# Designing a nanobody against ribosome-binding factor A

The target is ribosome-binding factor A from Prochlorococcus marinus: MPNNFRLAKVSSLLKKEITLILQNDLENDLIRDYFVNISKIDLSGDLQHCKIYITSTAKETVRKEIVANLNTAKSFIRNNLGKRIEMRRVPEIIFKEDIVLDKGLSVLKLLDELKNKHQDKNYEDKDANS

The starting nanobody, numbered sequentially along its chain, is: EVQLVESGGGVVQPGGSLRLSCAASGFTISDYTLYWYRQAAGIERELIASITSSGSKMYVKSVKGRFTISRDNSENTMYLQMNSLRAEDTGLYYCAKSWLPGVELTEDAGEDNLYWGQGTLVTVSS

Structure prediction before any mutation:
């Protein structure tokens, strides 16, 4: 089996278990209020380093605050991960913004706005404060 | 000079309550995320609660429902109200502040990027 197939299986396990820790082992207003979710895991080939990409409904400044807040808890999360899984080495973890997904959501919002423009009989542009 | 001074620790019986204070000087707390950590003997310092500049809170499961973090920007002070104390809550309690204000925090935020107080001792014993 290629190493990438095993890496994908371990990454899927890590995503599941880290999600459970965030849901069950922390009470975090930012996760609740901004619907924070893990979008993907990037696990290094040596299984020592795990990047955890998150998405939310937050604006950019709050997104950075959410990521920083989660990273403050990374030792706690890593310790709980070690109790849940039997890996020889629990990877070091770091949370990151999922910038690619956020850009995709922005494009979908723009397309939805264009669709609404074309469907309105009485569509009028409002003056923008810029 | 930036300082964080914890107070309010002491000896208390199981089921009792304590209120910890973290008085800040050399900066104003209003733009910063603030944290409580604790360290039991022989164990790594662990995060127990945080509060952002906007008032958003995080608690670890072991203190959820028993501990309440709060901030009073006018007094430049953070608090930890600890209720229903247990023997496993015994330890040295630290407050900490983020290195940068909330809007300037980076993805590399973590224990290495905090300013720490000196700690206040909490002992829960019968």
């Amino acid at each position: 089996m290629p190493n990438n197939f095993r890496l994908a299986k371990v990454s899927s396990l890590l995503k599941k278990e880290i999600t459970l820790i965030l849901q069950n082992d922390l009470e975090n207003d930012l996760i609740r209020d901004y619907f924070v979710n893990i979008s993907k895991i990037d696990l290094s080939g040596d299984l020592q380093h795990c990047k955890i990409y998150i998405t939310s409904t937050a604006k950019e400044t709050v997104r950075k605050e959410i990521v920083a807040n989660l990273n403050t808890a990374k030792s706690f999360i890593r310790n709980n991960l070690g109790k849940r899984i039997e890996m020889r080495r629990v990877p070091e973890i770091i949370f990151k913004e999922d910038i690619v997904l956020d850009k995709g959501l922005s494009v979908l919002k723009l397309l939805d706005e264009l669709k609404n423009k074309h469907q309105d009989k009485n569509y009028e542009d409002k003056d923008a404060n810029s | 000079e930036v300082q964080l001074v914890e107070s309010g620790g002491g000896v208390v019986q199981p089921g009792g309550s304590l209120r910890l204070s973290c008085a800040a000087s050399g900066f104003t707390i209003s733009d910063y995320t603030l944290y409580w950590y604790r360290q039991a003997a022989g164990i790594e310092r662990e995060l127990i609660a945080s509060i952002t500049s906007s008032g958003s809170k995080m608690y670890v499961k072991s203190v959820k429902g028993r501990f309440t973090i709060s901030r009073d920007n006018s007094e430049n002070t953070m608090y930890l109200q600890m209720n229903s104390l247990r023997a496993e809550d015994t330890g040295l309690y630290y407050c900490a502040k983020s290195w940068l204000p909330g809007v300037e925090l980076t993805e590399d935020a973590g224990e290495d990027n905090l300013y720490w107080g000196q700690g206040t001792l909490v002992t829960v014993s019968s």

All structures and effects on binding described here come from computation, not measurement.

1. What happens when the binder's CDR3 loop takes L100V, L105I and A109V? Computed binding goes down slightly, so the starting design stays. Binder I105 rests against target A68 as the leucine did, but V109 only grazes A68, where alanine fitted closely. Position 100 has no lasting contact either way.

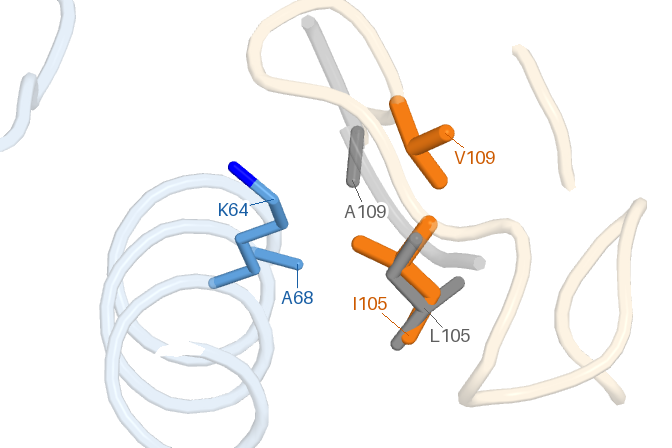
Binder mutations A109V and L105I near target K64 and A68, with old side chains in gray, new ones in orange and target residues in blue. Only one of the repeated predictions is pictured each time, with dashes for its possible hydrogen bonds; the text counts only contacts that most of the models share.

2. What if L105I and A109V come with G102A instead? The set is predicted to be neutral and is not kept. Positions 105 and 109 behave much as before, and A102 loses glycine's faint contact with target E65. Binder E111 gains a hydrogen bond to the backbone of target S75, perhaps offsetting these small losses.

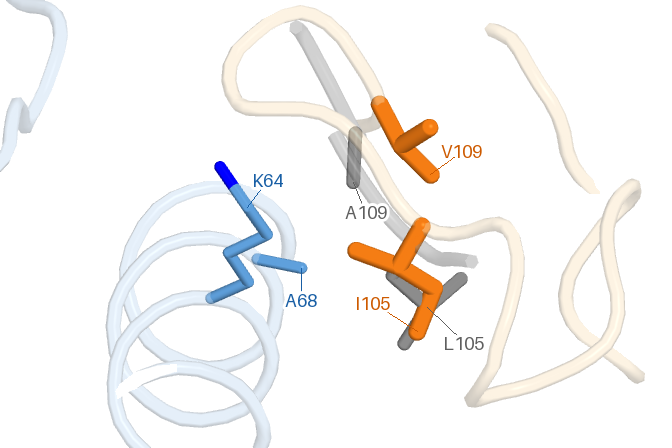
A109V and L105I beside target K64 and A68.

3. How does the design fare with M58L, E107D and G110D? It ranks lower, and the mutations are dropped. Binder D107 loses glutamate's salt bridge to target K96, plausibly because aspartate is shorter. L58 trades target N28 for N69, and D110 meets target K74. The whole pose shifts, breaking the backbone pairing between binder K57 and target D29.

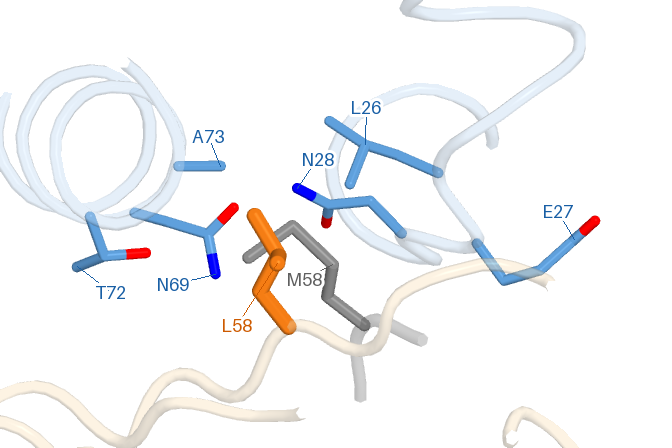
M58L among target L26, N28, N69 and A73.

4. Do Y35H, S56Y, M58Q and G110H change the picture? Computed binding holds level, so none is adopted. H35 keeps tyrosine's contact with target T72, while Y56 hydrogen-bonds to target Y34, Q58 to target N28 and T72, and H110 to target K74. Methionine's nonpolar packing against target L26 and A73 is lost, however, and the new polar bonds may only repay that loss and the cost of displacing water.

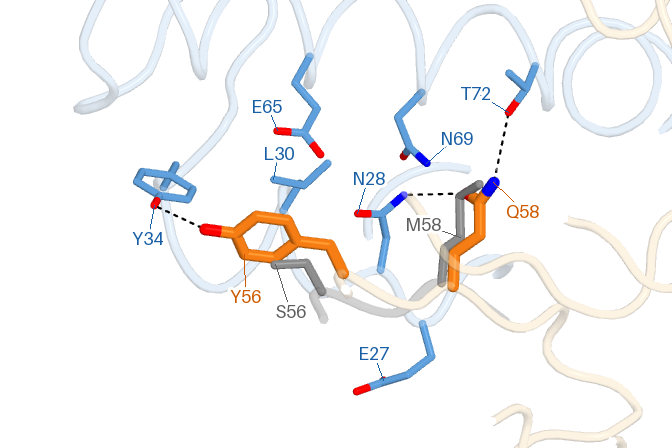
M58Q and S56Y with target N28, L30, Y34 and T72.

5. What do Y59N, T106W and E107Y do? The result is expected to be a much weaker binder and is discarded. W106 gains packing against target V67, A68 and K96, but uncharged Y107 cannot keep the salt bridge to K96. N59 still hydrogen-bonds to target E27, without the packing that tyrosine supplied. Either loss could outweigh the tryptophan's gains.

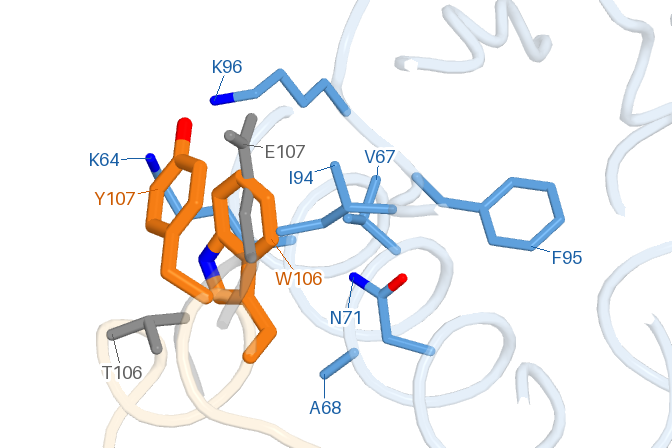
T106W and E107Y near target V67, A68, N71 and K96.

6. Where do S56A, L105I and N113D leave the design? It ranks lower and is set aside. A56 and I105 preserve the contacts with target L30 and A68, but binder E107 loses its salt bridge and binder A109 leaves target A68. Position 113 has no stable contact before or after, so any effect of its new charge is probably indirect.

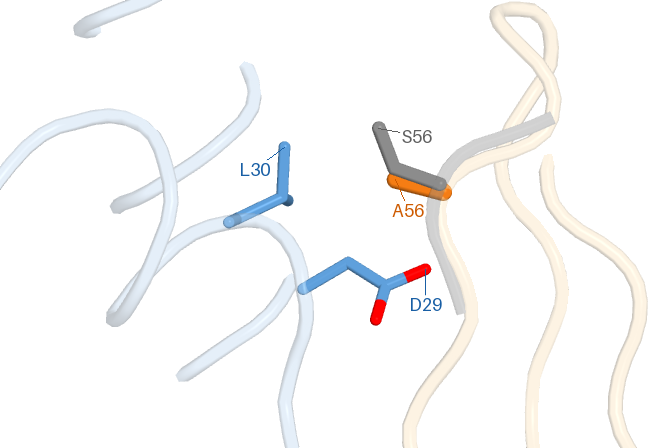
S56A beside target D29 and L30.

7. And if S56A is combined with T106P and A109V? The predicted effect is neutral, and the starting design remains. A56 still lies against target L30, while P106 and V109 lose touch with target A68. Binder E107 again loses its salt bridge, so that loss need not be decisive. New hydrogen bonds from binder S54, including one to target E65, may compensate.

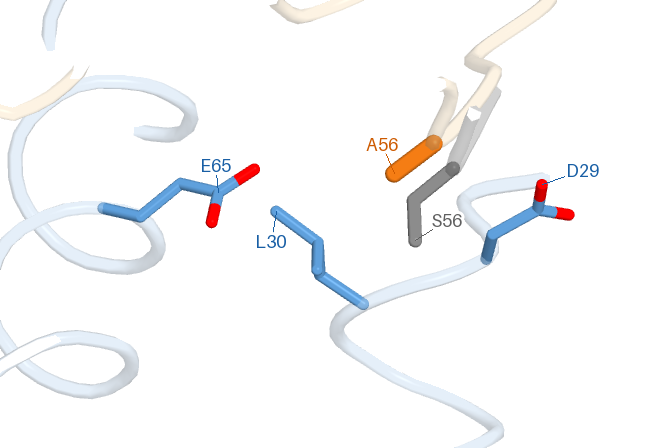
S56A with target D29, L30 and E65.

8. What comes of S50H, S56K, D108W and G110E? Computed binding goes down sharply, and the set is rejected. The binder can no longer be placed reliably, leaving no contacts to interpret. Each mutation enlarges a residue close to the target, so crowding is one possible cause.

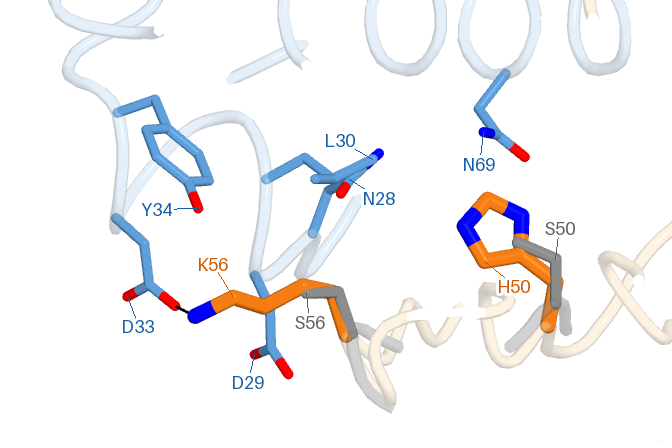
S56K and S50H with target D29, L30, Y34 and N69.

9. How about S56A, G102A and A109T? The design ranks about the same and is not retained. A56 holds on to target L30, A102 parts from target E65, and T109 exchanges packing against target A68 for glancing contact with N71 and K74. Added contact between binder L47 and target F76 may balance this.

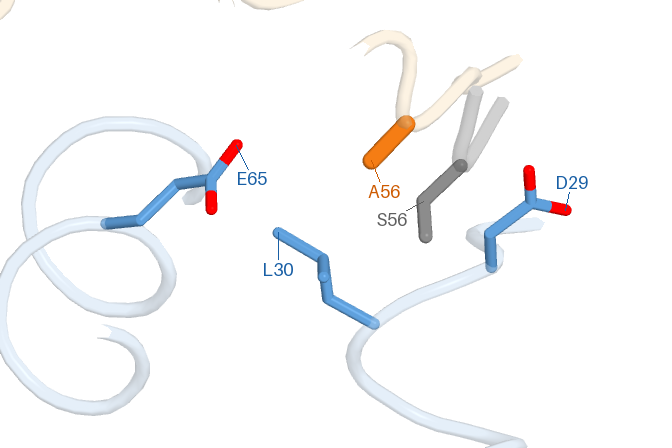
S56A near target D29, L30 and E65.

10. What happens when T33S joins G102A, L105I and A109V? Computed binding goes up, making this the best design so far. Only T33S, in CDR1, separates it from trial 2, so serine appears to make the difference in this background. S33 brushes target E65, whereas threonine had no lasting contact, and I105 stays against target A68. So small a change in contacts does not readily explain the gain.

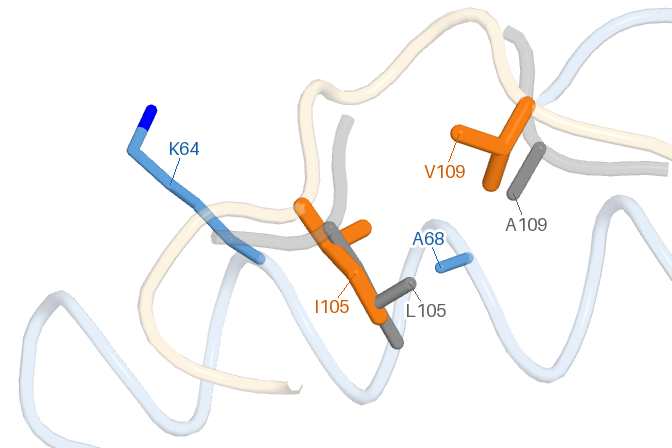
A109V and L105I next to target K64 and A68.

11. On this new background, what do S54T, S56A and D108G bring? They are predicted to be slightly beneficial and are carried forward. A56 keeps the contact with target L30, while T54 and G108 let go of target E65 and I94, respectively. Binder E111 now lies against target K74, possibly because a flexible glycine lets CDR3 settle differently.

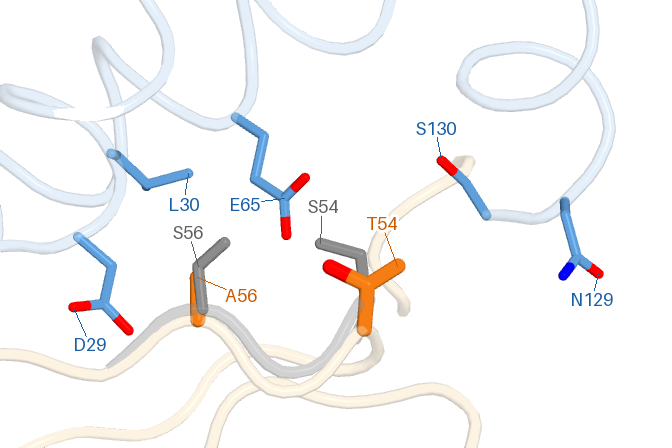
S56A and S54T with target D29, L30 and E65.

12. Does reverting with A56S, alongside W99D and L100I, matter? Computed binding hardly moves, and the best design so far stands. Serine meets target L30 just as alanine does, and binder positions 99 and 100 have no regular partner on the target before or after.

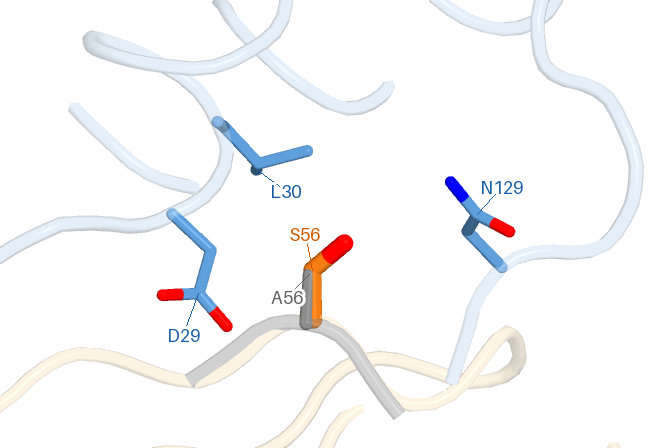
A56S near target D29, L30 and N129.

13. What is the effect of S53A, S98L and W99E? The design ranks slightly higher and becomes the best design so far. A53 skims target E65 as serine did, and E99, like tryptophan, makes no stable contact. L98 now just reaches target T72, and binder L114 settles against it too. Nonpolar cover there may help, although the L114 contact also appears in the neutral trial 12.

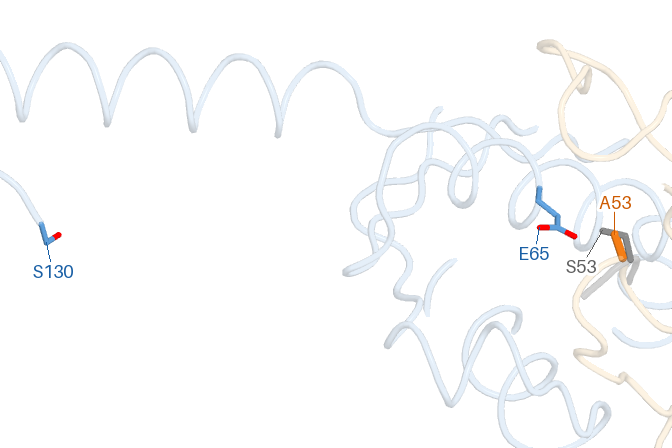
S53A beside target E65 and S130.

14. How do A56N, Y59R and V109R play out? Together they are predicted to be deleterious and are left behind. R59 adds a salt bridge to target E27, and N56 a hydrogen bond to target E65. Yet R109 loses valine's light contacts, and binder I105 pulls away from target K64 and E65. The polar gains in CDR2 may not cover a looser CDR3.

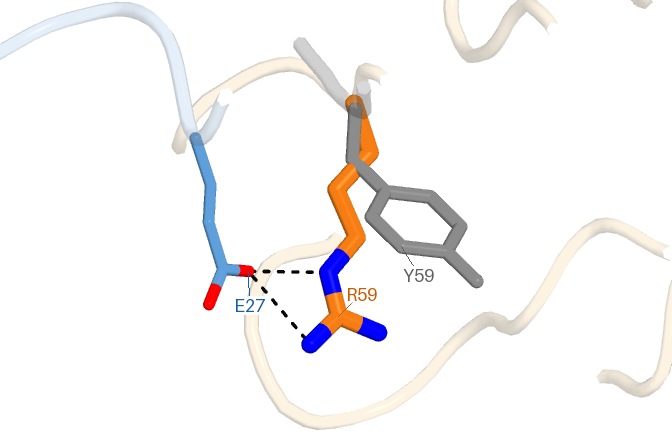
Y59R next to target E27.

15. What follows from T52R, K57R, Y59H and L98Q? This variant is expected to be a far weaker binder and is dropped. R52 forms a salt bridge with target E65, and Q98 stays marginally in touch with target T72. However, binder residues 57 and 59 lose their backbone hydrogen bonds to target D29 and E27. Such bonds need precise alignment, which the new side chains may disturb.

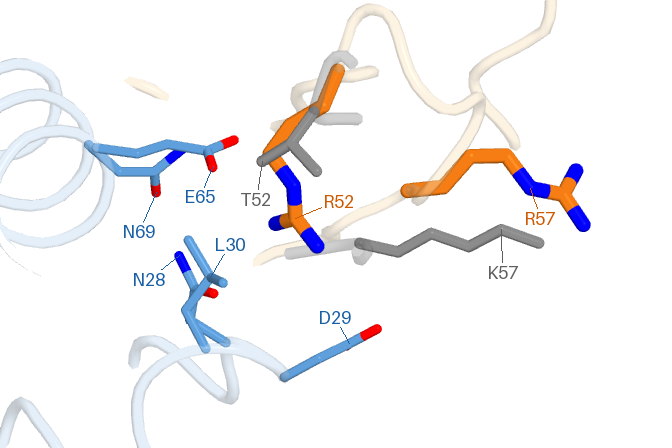
T52R and K57R among target D29, L30 and E65.

16. Do S33T, I105Y and V109P move the ranking? The design ranks about level, so nothing is carried forward. Y105 replaces isoleucine's packing along the target helix with a backbone hydrogen bond to target K64, while P109 fits against target A68 more closely than valine. Undoing T33S has no evident net cost here, so serine's value may depend on its surroundings.

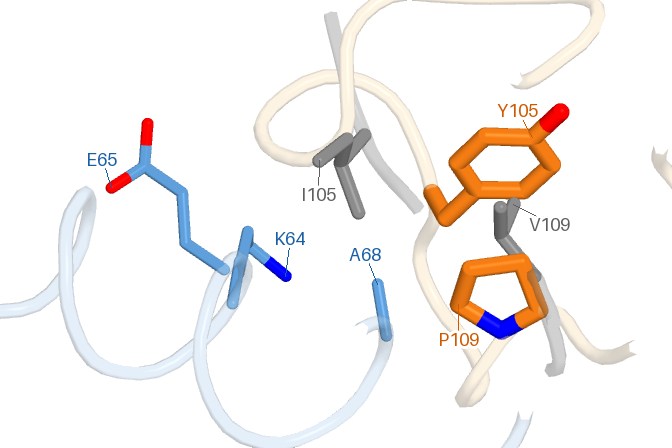
I105Y and V109P near target K64, E65 and A68.

17. What about Y35H, S50P and Y59N? Computed binding goes down steeply, and the set is not kept. The mutated residues retain their contacts with target T72, N69 and E27. Elsewhere, binder E111 loses its bonds to the backbone of target N71 and S75, and binder L114 leaves target T72. The harm therefore looks indirect, perhaps from proline straining its strand or from removing the tyrosines.

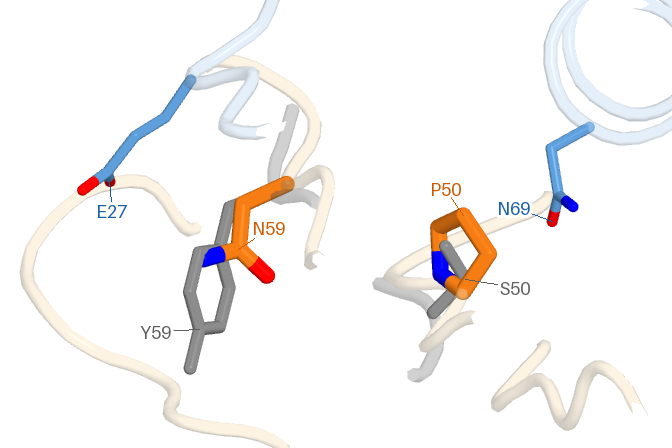
Y59N and S50P with target E27 and N69.

The best design overall comes from trial 13 and is expected to be a much stronger binder than the start. It carries T33S, S53A, S54T, S56A, S98L, W99E, G102A, L105I, D108G and A109V.

Its sequence is: EVQLVESGGGVVQPGGSLRLSCAASGFTISDYSLYWYRQAAGIERELIASITATGAKMYVKSVKGRFTISRDNSENTMYLQMNSLRAEDTGLYYCAKLELPAVEITEGVGEDNLYWGQGTLVTVSS

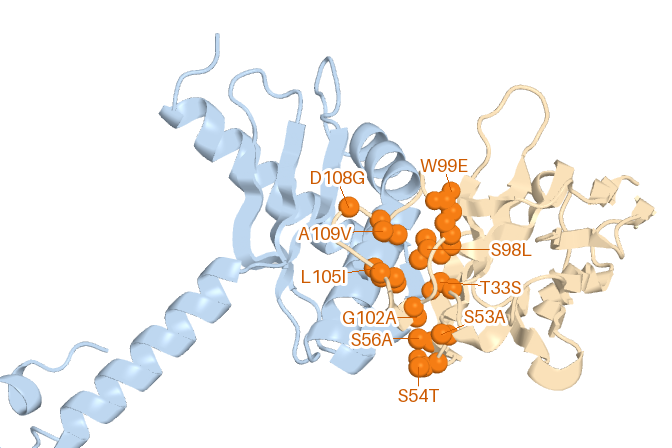
The final complex, with the target in pale blue, the binder in pale orange and side chains that differ from the start as orange spheres.

For this target, the predictions favor a binder whose K57, Y59 and K61 pair backbone to backbone with target D29, E27 and D25. Around this pairing they favor nonpolar packing, with binder M58 against target L26, L47 against target A73 and V60 against target F76. A small alanine or serine at binder position 56 is enough for target L30, and compact T52 suits target E65.

In CDR3, the favored design sets aliphatic I105 along target K64, E65 and A68. Its long, acidic E107 reaches target K96, and its E111 hydrogen-bonds to target N71 and S75. Binder L114 and the ring of Y35 in CDR1 cover target T72.

The predictions argue against replacing binder Y59, E107 or the small S50: every trial that does so ranks lower, although always with other mutations present. They also discourage adding bulk or salt bridges at the expense of backbone pairing or the fit of CDR3. The computed gains come from sets of mutations mostly at the rim of the interface, which leave the backbone pairing intact.